Mutations in a minibinder against a NIPSNAP domain-containing protein

A phenylalanine set between two helical prolines marks this site on a NIPSNAP domain-containing protein from Alphaproteobacteria. Nonpolar side chains lie along the helices nearby, with charged and polar ones on the adjoining strands. All structures and outcomes here are computed predictions, and none has been tested experimentally.

Target sequence: MIFEWRSYDLSVGKAPEYLSLFSREGVQHATRHLPMGGYWLAESGPLNRIHHLWIYDSLAERDACRAGLAQETGWVEGFMPRGFPLIERQENRLMRLERGSDALERVAAGRLRTHPALAADAPLFAPGFMSLTLGAAPEGALAVWRVEQGENPGEILALSPGTPPAPDGARAHQLLRALGVSPLS

Starting binder, 68 residues: RRRRRRRREEEEMRRLFREMFRFFRENGPDGFWDFIDRFIDSSGRFSVRDQRERFEEFVEEFERRRRR

Predicted complex (target, then binder):
Amino acid sequence: MIFEWRSYDLSVGKAPEYLSLFSREGVQHATRHLPMGGYWLAESGPLNRIHHLWIYDSLAERDACRAGLAQETGWVEGFMPRGFPLIERQENRLMRLERGSDALERVAAGRLRTHPALAADAPLFAPGFMSLTLGAAPEGALAVWRVEQGENPGEILALSPGTPPAPDGARAHQLLRALGVSPLS
Amino acid sequence: RRRRRRRREEEEMRRLFREMFRFFRENGPDGFWDFIDRFIDSSGRFSVRDQRERFEEFVEEFERRRRR
């Protein structure tokens, strides 16, 4: 399996708008084609940054999924013209899993699920927090990856429930808030 | 004043995205994500006019390659 961690920097104050557009108008179109693992707002560090995870069997599957999404009218003509202008920068990390968990295995097993749009009156965010750690992994991390290609090759990326203390050697340690539609929350 | 100018620029950017997406739908998905990913990476650093010029340059190169 190949894990893709994507990070977007949004225009100042636009991350909630982007996340709401994605959750309520885009997610059903995206996940018809792309295998979503999670979607978060960074609540500390870079404050207009979002993160999202995609779980592929191979680079060939990634290419096929993206080709299918390029033909999805609700995405290409509906969501993209409204959401994508809010993005100022994006970066990705193609990663190998070094240490998983039962939670990650369950999400990966359901990765092909199409997610319905979030109801207009539903909360945008799931309750509670997660943490993103770069350069090191907390003991209680639910997933630890090694970056193979993209930003910071060779670096550890870890996702943890709650708010564990930063481990020694961490380059970054960010509080995350998962979207209500995020499988990992 | 600034809110009206910003709103007009946002609407013009949305129009440009629709033109780009129509182009790729009519001409096939080849290179679509490569262009979009690079285009998005620079969108916050360039005006709508600059972004339209970049798209027009891409279309000219695409047309040149197809004829060759």

Each mutant is built on and compared with the template, meaning the best design so far. Mutations always refer to the binder.

The mutant F21->E puts an acid in the first helix. The starting design has no reliable placement on the target, so the contacts of F21 are unknown. The predicted effect is about neutral, and the template stays. E21 hydrogen-bonds to target T73 and lies against V76 and E77, where repulsion between the two glutamates may cancel any gain.

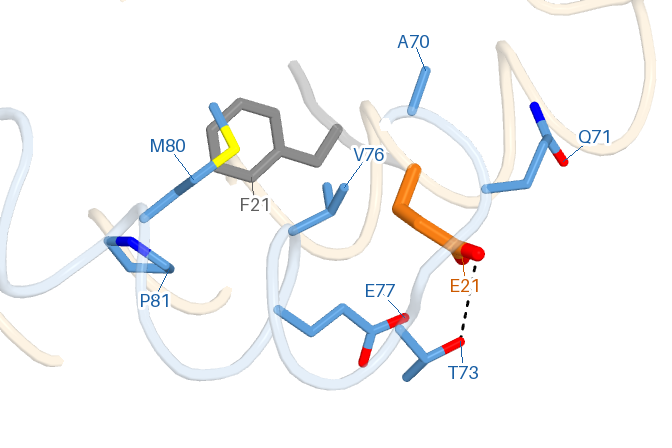
Binder F21->E near target T73, V76 and E77, with the old side chain gray, the new one orange and target residues blue. Each close-up shows one of several predicted models, with close polar atoms joined by dashes; the text follows the consensus of the predictions, so the two can differ.

W33->A removes a large ring from the second helix, again with no known contacts. This mutant ranks lower and is dropped. It too lacks a dependable pose, so the loss of nonpolar surface is only a possible explanation.

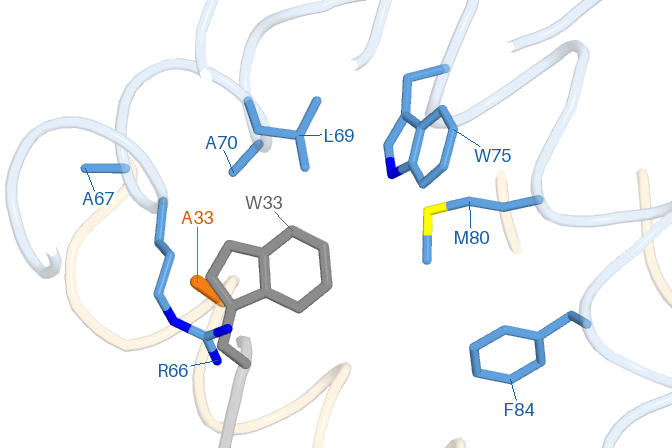
Binder W33->A with target R66, L69, A70 and M80.

R14->I replaces a charged residue of the first helix in the same unplaced design. The mutation is predicted to strengthen binding, and the mutant becomes the template. The binder now has a defined pose, with I14 against target P81. A compact hydrocarbon probably suits the proline ring better than a flexible cation does.

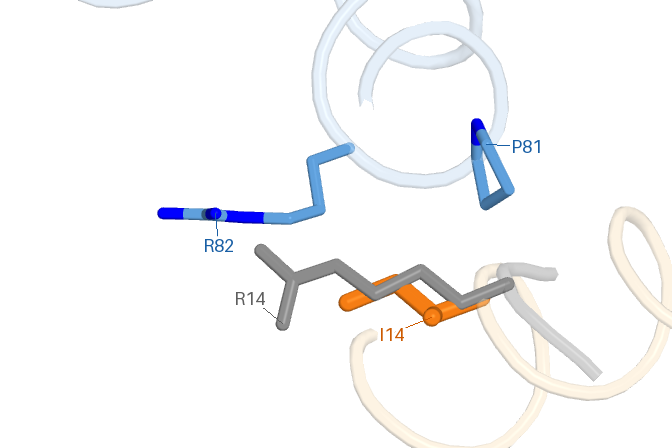
Binder R14->I beside target P81 and R82.

W33->F changes a tryptophan that, in this template, rests on target R66, L69, A70 and M80 and hydrogen-bonds to the R66 backbone. The mutant comes out behind in the prediction and is not kept. Its placement is uncertain. Phenylalanine is smaller and cannot donate that hydrogen bond, either of which may matter in this background.

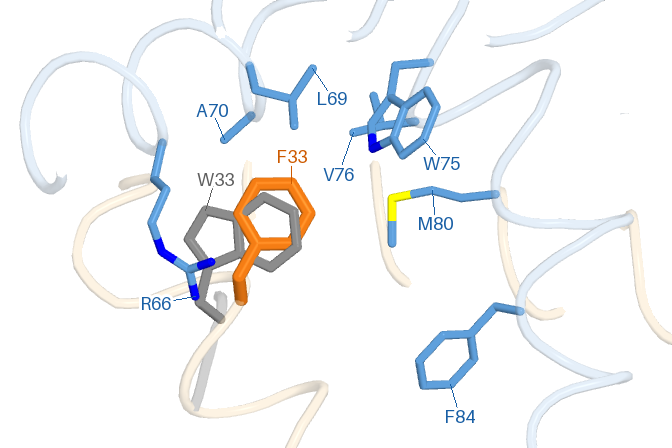
Binder W33->F among target R66, L69, A70 and M80.

W33->Y swaps the same tryptophan, with its nonpolar contacts and bond to target R66, for a phenol. The predicted effect is negative, and W33 stays. No clear pose emerges, perhaps because the hydroxyl is poorly positioned to stand in for the indole NH.

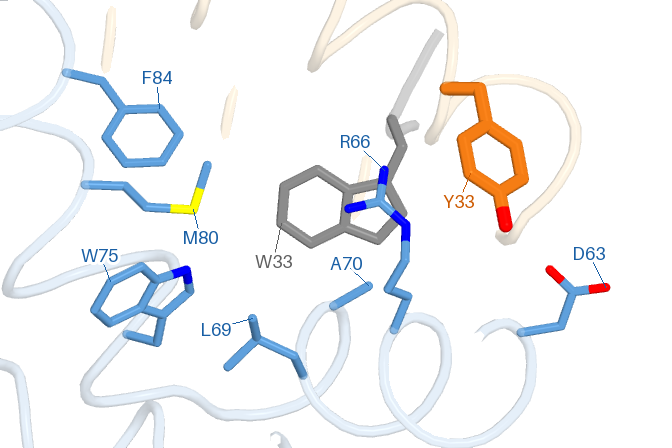
Binder W33->Y, laid onto the earlier design's pose, near target R66, L69 and M80.

In W33->M + D41->N + Q51->R, the tryptophan again starts in the patch by target R66, while D41 grazes target E88, R89 and Q90, and Q51 has no lasting contact. The combination ranks higher and becomes the template. M33 sits against target R66, L69, M80 and F84, and its backbone hydrogen-bonds to R66. N41 bonds to the backbone of target Q90, and R51 just reaches P85 and I87. Binder F21 picks up target F84 and leaves V76. Removing an acid near E88 may help, but no single mutation can be credited.

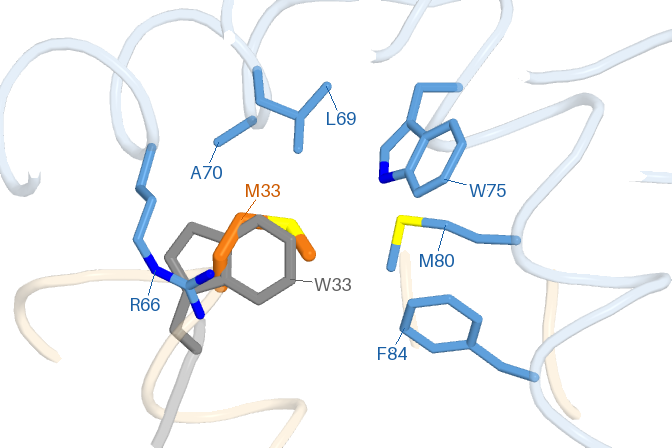
Binder W33->M with target R66, L69, M80 and F84.

R18->Y alters an arginine that leans on target P81 and hydrogen-bonds to the backbone of E77. It is predicted to weaken binding and is discarded. Y18 touches both residues but makes no hydrogen bond, and binder M33 loses its bond to target R66 and its contact with F84. An arginine plausibly fits better beside the acidic E77.

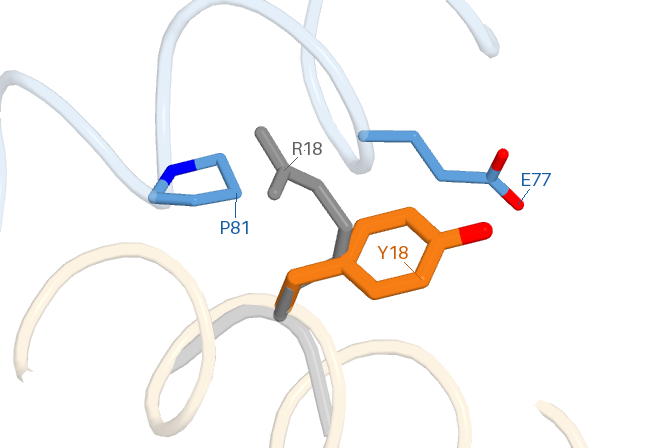
Binder R18->Y next to target E77 and P81.

I14->K + R45->K + R51->K introduces lysines at separate sites. Beforehand, I14 covers target P81 and R82, the loop residue R45 forms a salt bridge with target E88, and R51 brushes P85 and I87. The mutant ranks lower, leaving the template unchanged, and cannot be placed reliably. Restoring a positive charge at position 14 is a likely cause, given the earlier result there, though the effects are not separated.

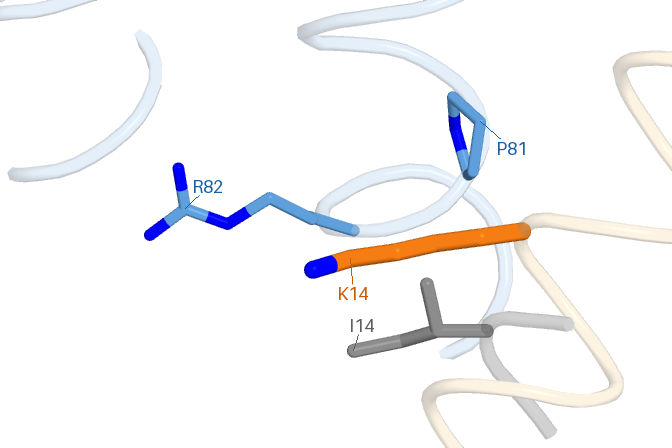
Binder I14->K beside target P81 and R82.

F17->Y + M33->Y + I40->V changes a set of nonpolar residues around target F84. F17 also touches target P81 and P85, M33 touches R66, L69 and M80, and I40 touches I87. The predicted effect is strongly negative, and the set is rejected. The pose becomes undefined. Added hydroxyls or a shorter side chain could disturb this greasy surface, but the mutant does not show which is responsible.

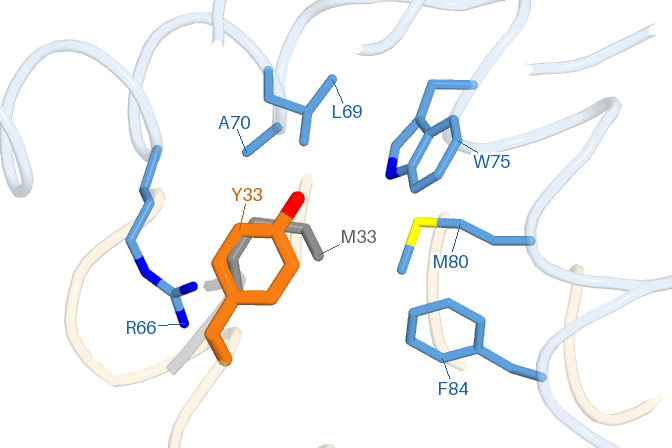
Binder M33->Y among target R66, L69, M80 and F84.

F17->Y + M33->F starts from the same contacts, with F17 on target P81, F84 and P85 and M33 on R66, L69, M80 and F84. This pair comes out far ahead in the prediction and becomes the template. Y17 lies on target F84 and P85, and F33 on R66, L69, A70 and M80. Binder R51 gains a hydrogen bond to the backbone of target P85, while binder R18 and R22 lose their polar links to E77. A rigid ring may fill the patch better than methionine, but neither mutation is isolated. Both also appeared in lower-ranking mutants, so their value seems to depend on the rest of the binder.

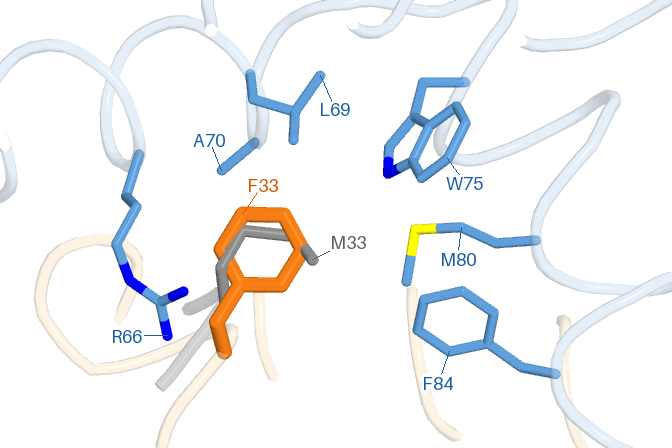
Binder M33->F with target R66, L69, A70 and M80.

I40->V trims one carbon from a residue now touching target F84, I87 and Q90. It is predicted to weaken binding greatly, so I40 remains. V40 keeps I87 and Q90 but no longer reaches F84. Along the same helix, binder F33 loses target M80 and binder D37 loses its hydrogen bond to Q90. New polar contacts from the first helix to target T73 and E77 do not compensate, suggesting that isoleucine's reach helps seat the second helix.

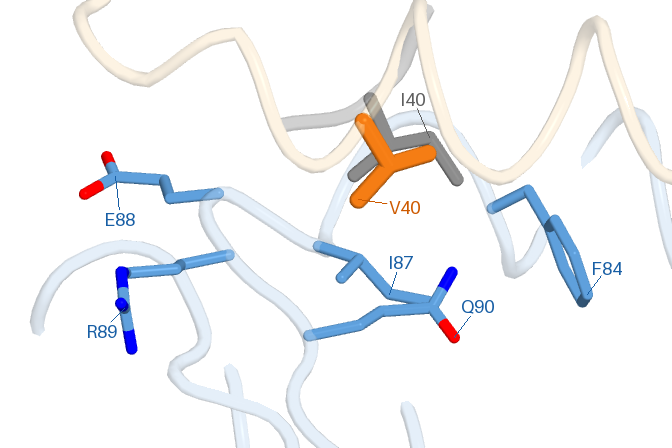
Binder I40->V near target F84, I87 and Q90.

M13->K + F33->V + R45->D replaces a methionine on target P85, the ring by target L69 and M80, and the arginine paired with target E88. The mutant ranks far lower and is set aside. It has no trustworthy pose. Each change has a plausible cost: a charge against proline, less nonpolar bulk, and an acid facing an acid.

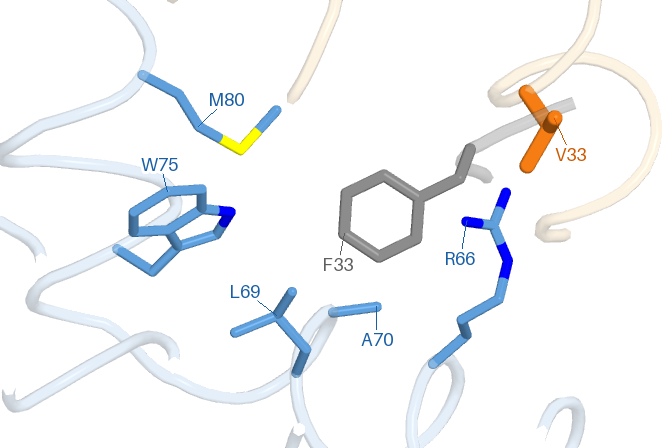
Binder F33->V, laid onto the earlier design's pose, near target R66, L69, A70 and M80.

F33->V alone shrinks the side chain resting on target R66, L69, A70 and M80. The predicted effect is again strongly negative, and the template holds. This mutation is enough to leave the pose unresolved, whatever its earlier companions contributed. Valine is hydrophobic but probably too short to span the patch.

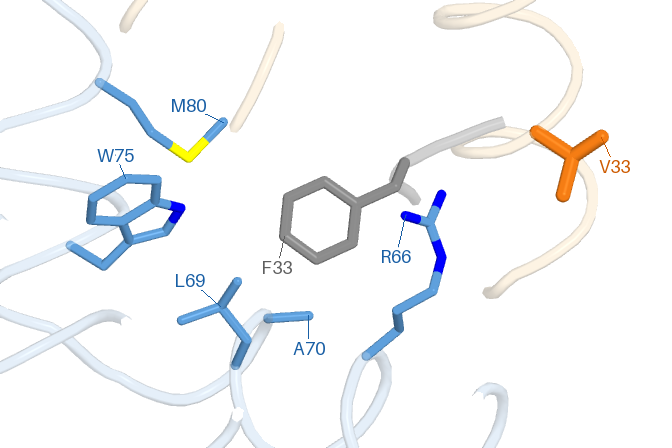
The single binder mutation F33->V, laid onto the earlier design's pose, with target L69, A70 and M80.

R15->E reverses a charge in the first helix at a position with no persistent target contact. The mutant comes out behind in the prediction and is not retained. E15 also stays clear of the target, and binder N41 gains a contact with target R89. The contacts do not explain the result.

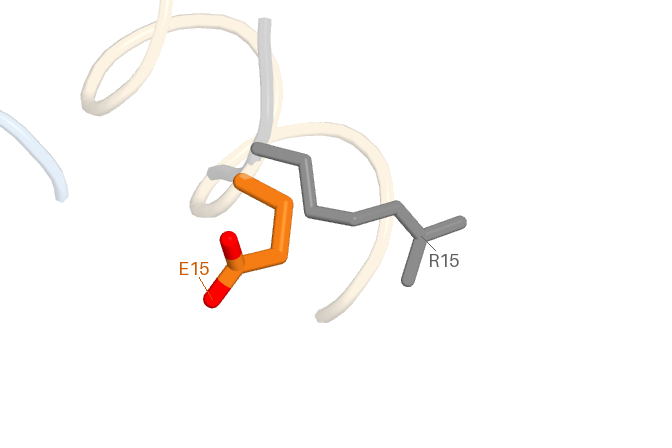
Binder R15->E, with no target residue close enough to be drawn.

R45->H changes the loop arginine that lies against target E88 and forms a salt bridge with it. The ranking is essentially unchanged, and R45 is kept. H45 still touches E88 without the ion pair, and binder N41 reaches target R89. The salt bridge appears to add little, as is common for exposed ones.

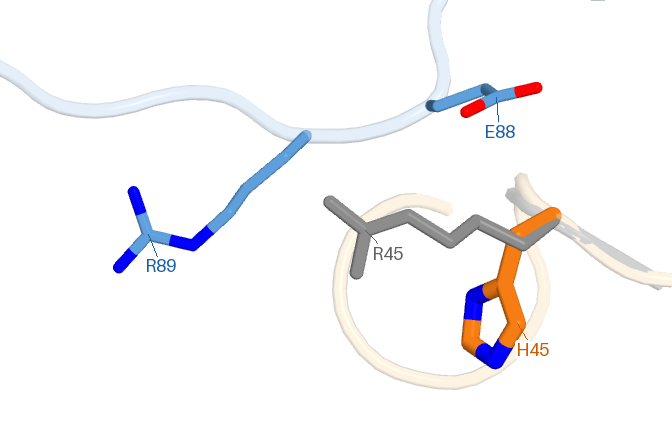
Binder R45->H beside target E88 and R89.

F33->Q puts an amide in place of the ring on target R66, L69, A70 and M80. A much weaker interaction is predicted, and F33 stays. Q33 only skims R66, and binder D37 loses both its salt bridge to target R6 and its hydrogen bond to Q90. Length without nonpolar character seems insufficient here, and the neighboring polar contacts may rely on this packing.

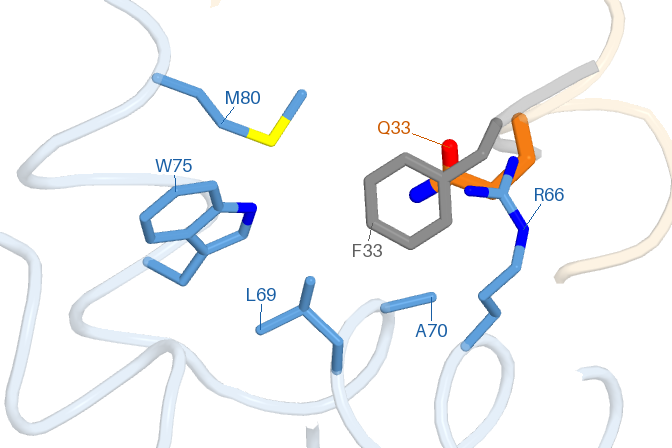
Binder F33->Q near target R66, L69, A70 and M80.

M13->L exchanges the methionine on target P85 for a branched hydrocarbon. The predicted effect is positive, and the mutant becomes the template. L13 keeps the P85 contact, binder E10 gains a salt bridge with target K14, and binder I14 regains target R82, although binder R45 now lies near the like-charged R89. Leucine favors helices and is less flexible than methionine, which may steady this stretch.

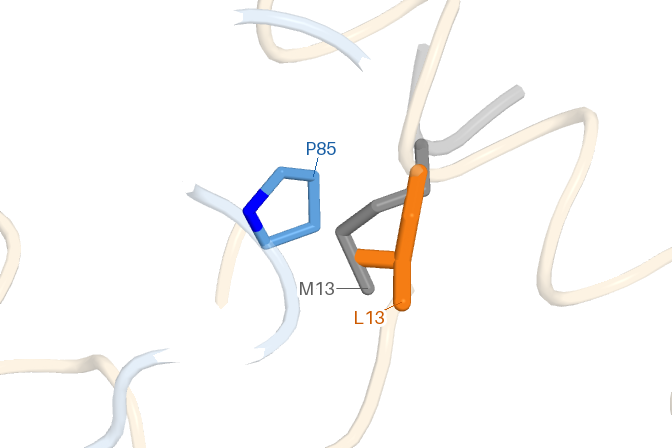
Binder M13->L against target P85.

E10->R reverses the charge of the glutamate paired with target K14. The mutant comes out about level in the prediction and is not adopted. R10 instead forms a salt bridge with target E17, hydrogen-bonds to the R82 backbone and touches L86. With partners of both signs nearby, one set of contacts apparently substitutes for the other.

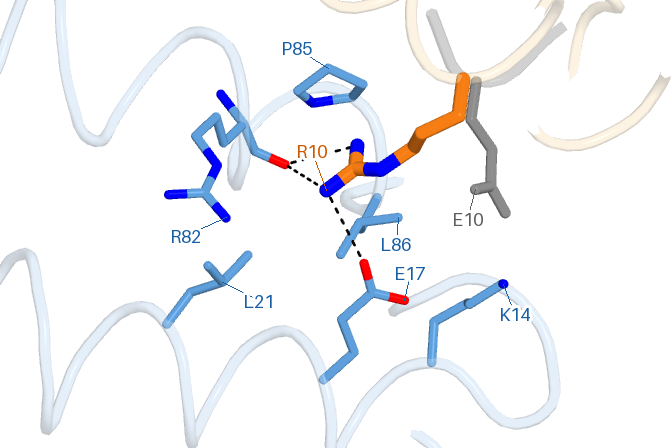
Binder E10->R among target K14, E17, R82 and L86.

The best design overall carries M13->L + R14->I + F17->Y + W33->F + D41->N + Q51->R. It ranks far higher than the starting binder and has a confidently predicted interface.

Final sequence: RRRRRRRREEEELIRLYREMFRFFRENGPDGFFDFIDRFINSSGRFSVRDRRERFEEFVEEFERRRRR

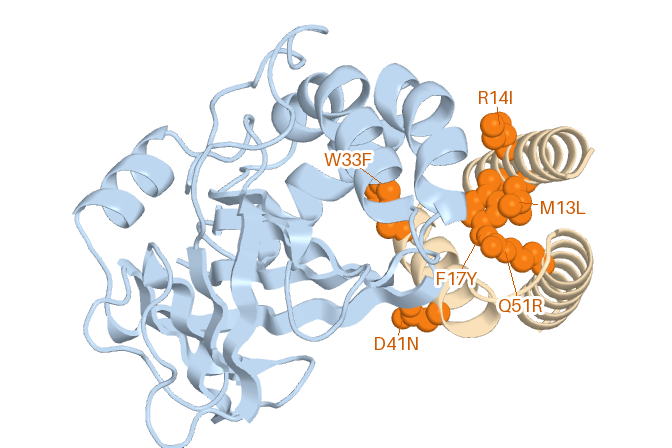
The final complex, with the target pale blue, the binder pale orange and side chains that differ from the start as orange spheres.

The predictions favor a binder that covers the target's nonpolar surface with two helices. On the first, aliphatic L13 and I14 meet target P85 and P81, aromatic Y17 and F21 lie on F84, and R18 does better than tyrosine beside target E77 and P81. On the second, F32 and F33 cover the region around target A70 and M80, while I36 and I40 meet F84. Position 33 needs a large nonpolar side chain, with the best choice depending on the background, and position 40 favors isoleucine over valine.

Around this core, the favored design pairs binder D37 with target R6, R66 and Q90, and bonds N41 and R51 to the target backbone, though their separate contributions are untested. Positions 10 and 45 tolerate the single changes tried. The predictions argue against small or polar residues at 33, shortening at 40, a positive charge at 14 and, for reasons the contacts do not reveal, glutamate at 15.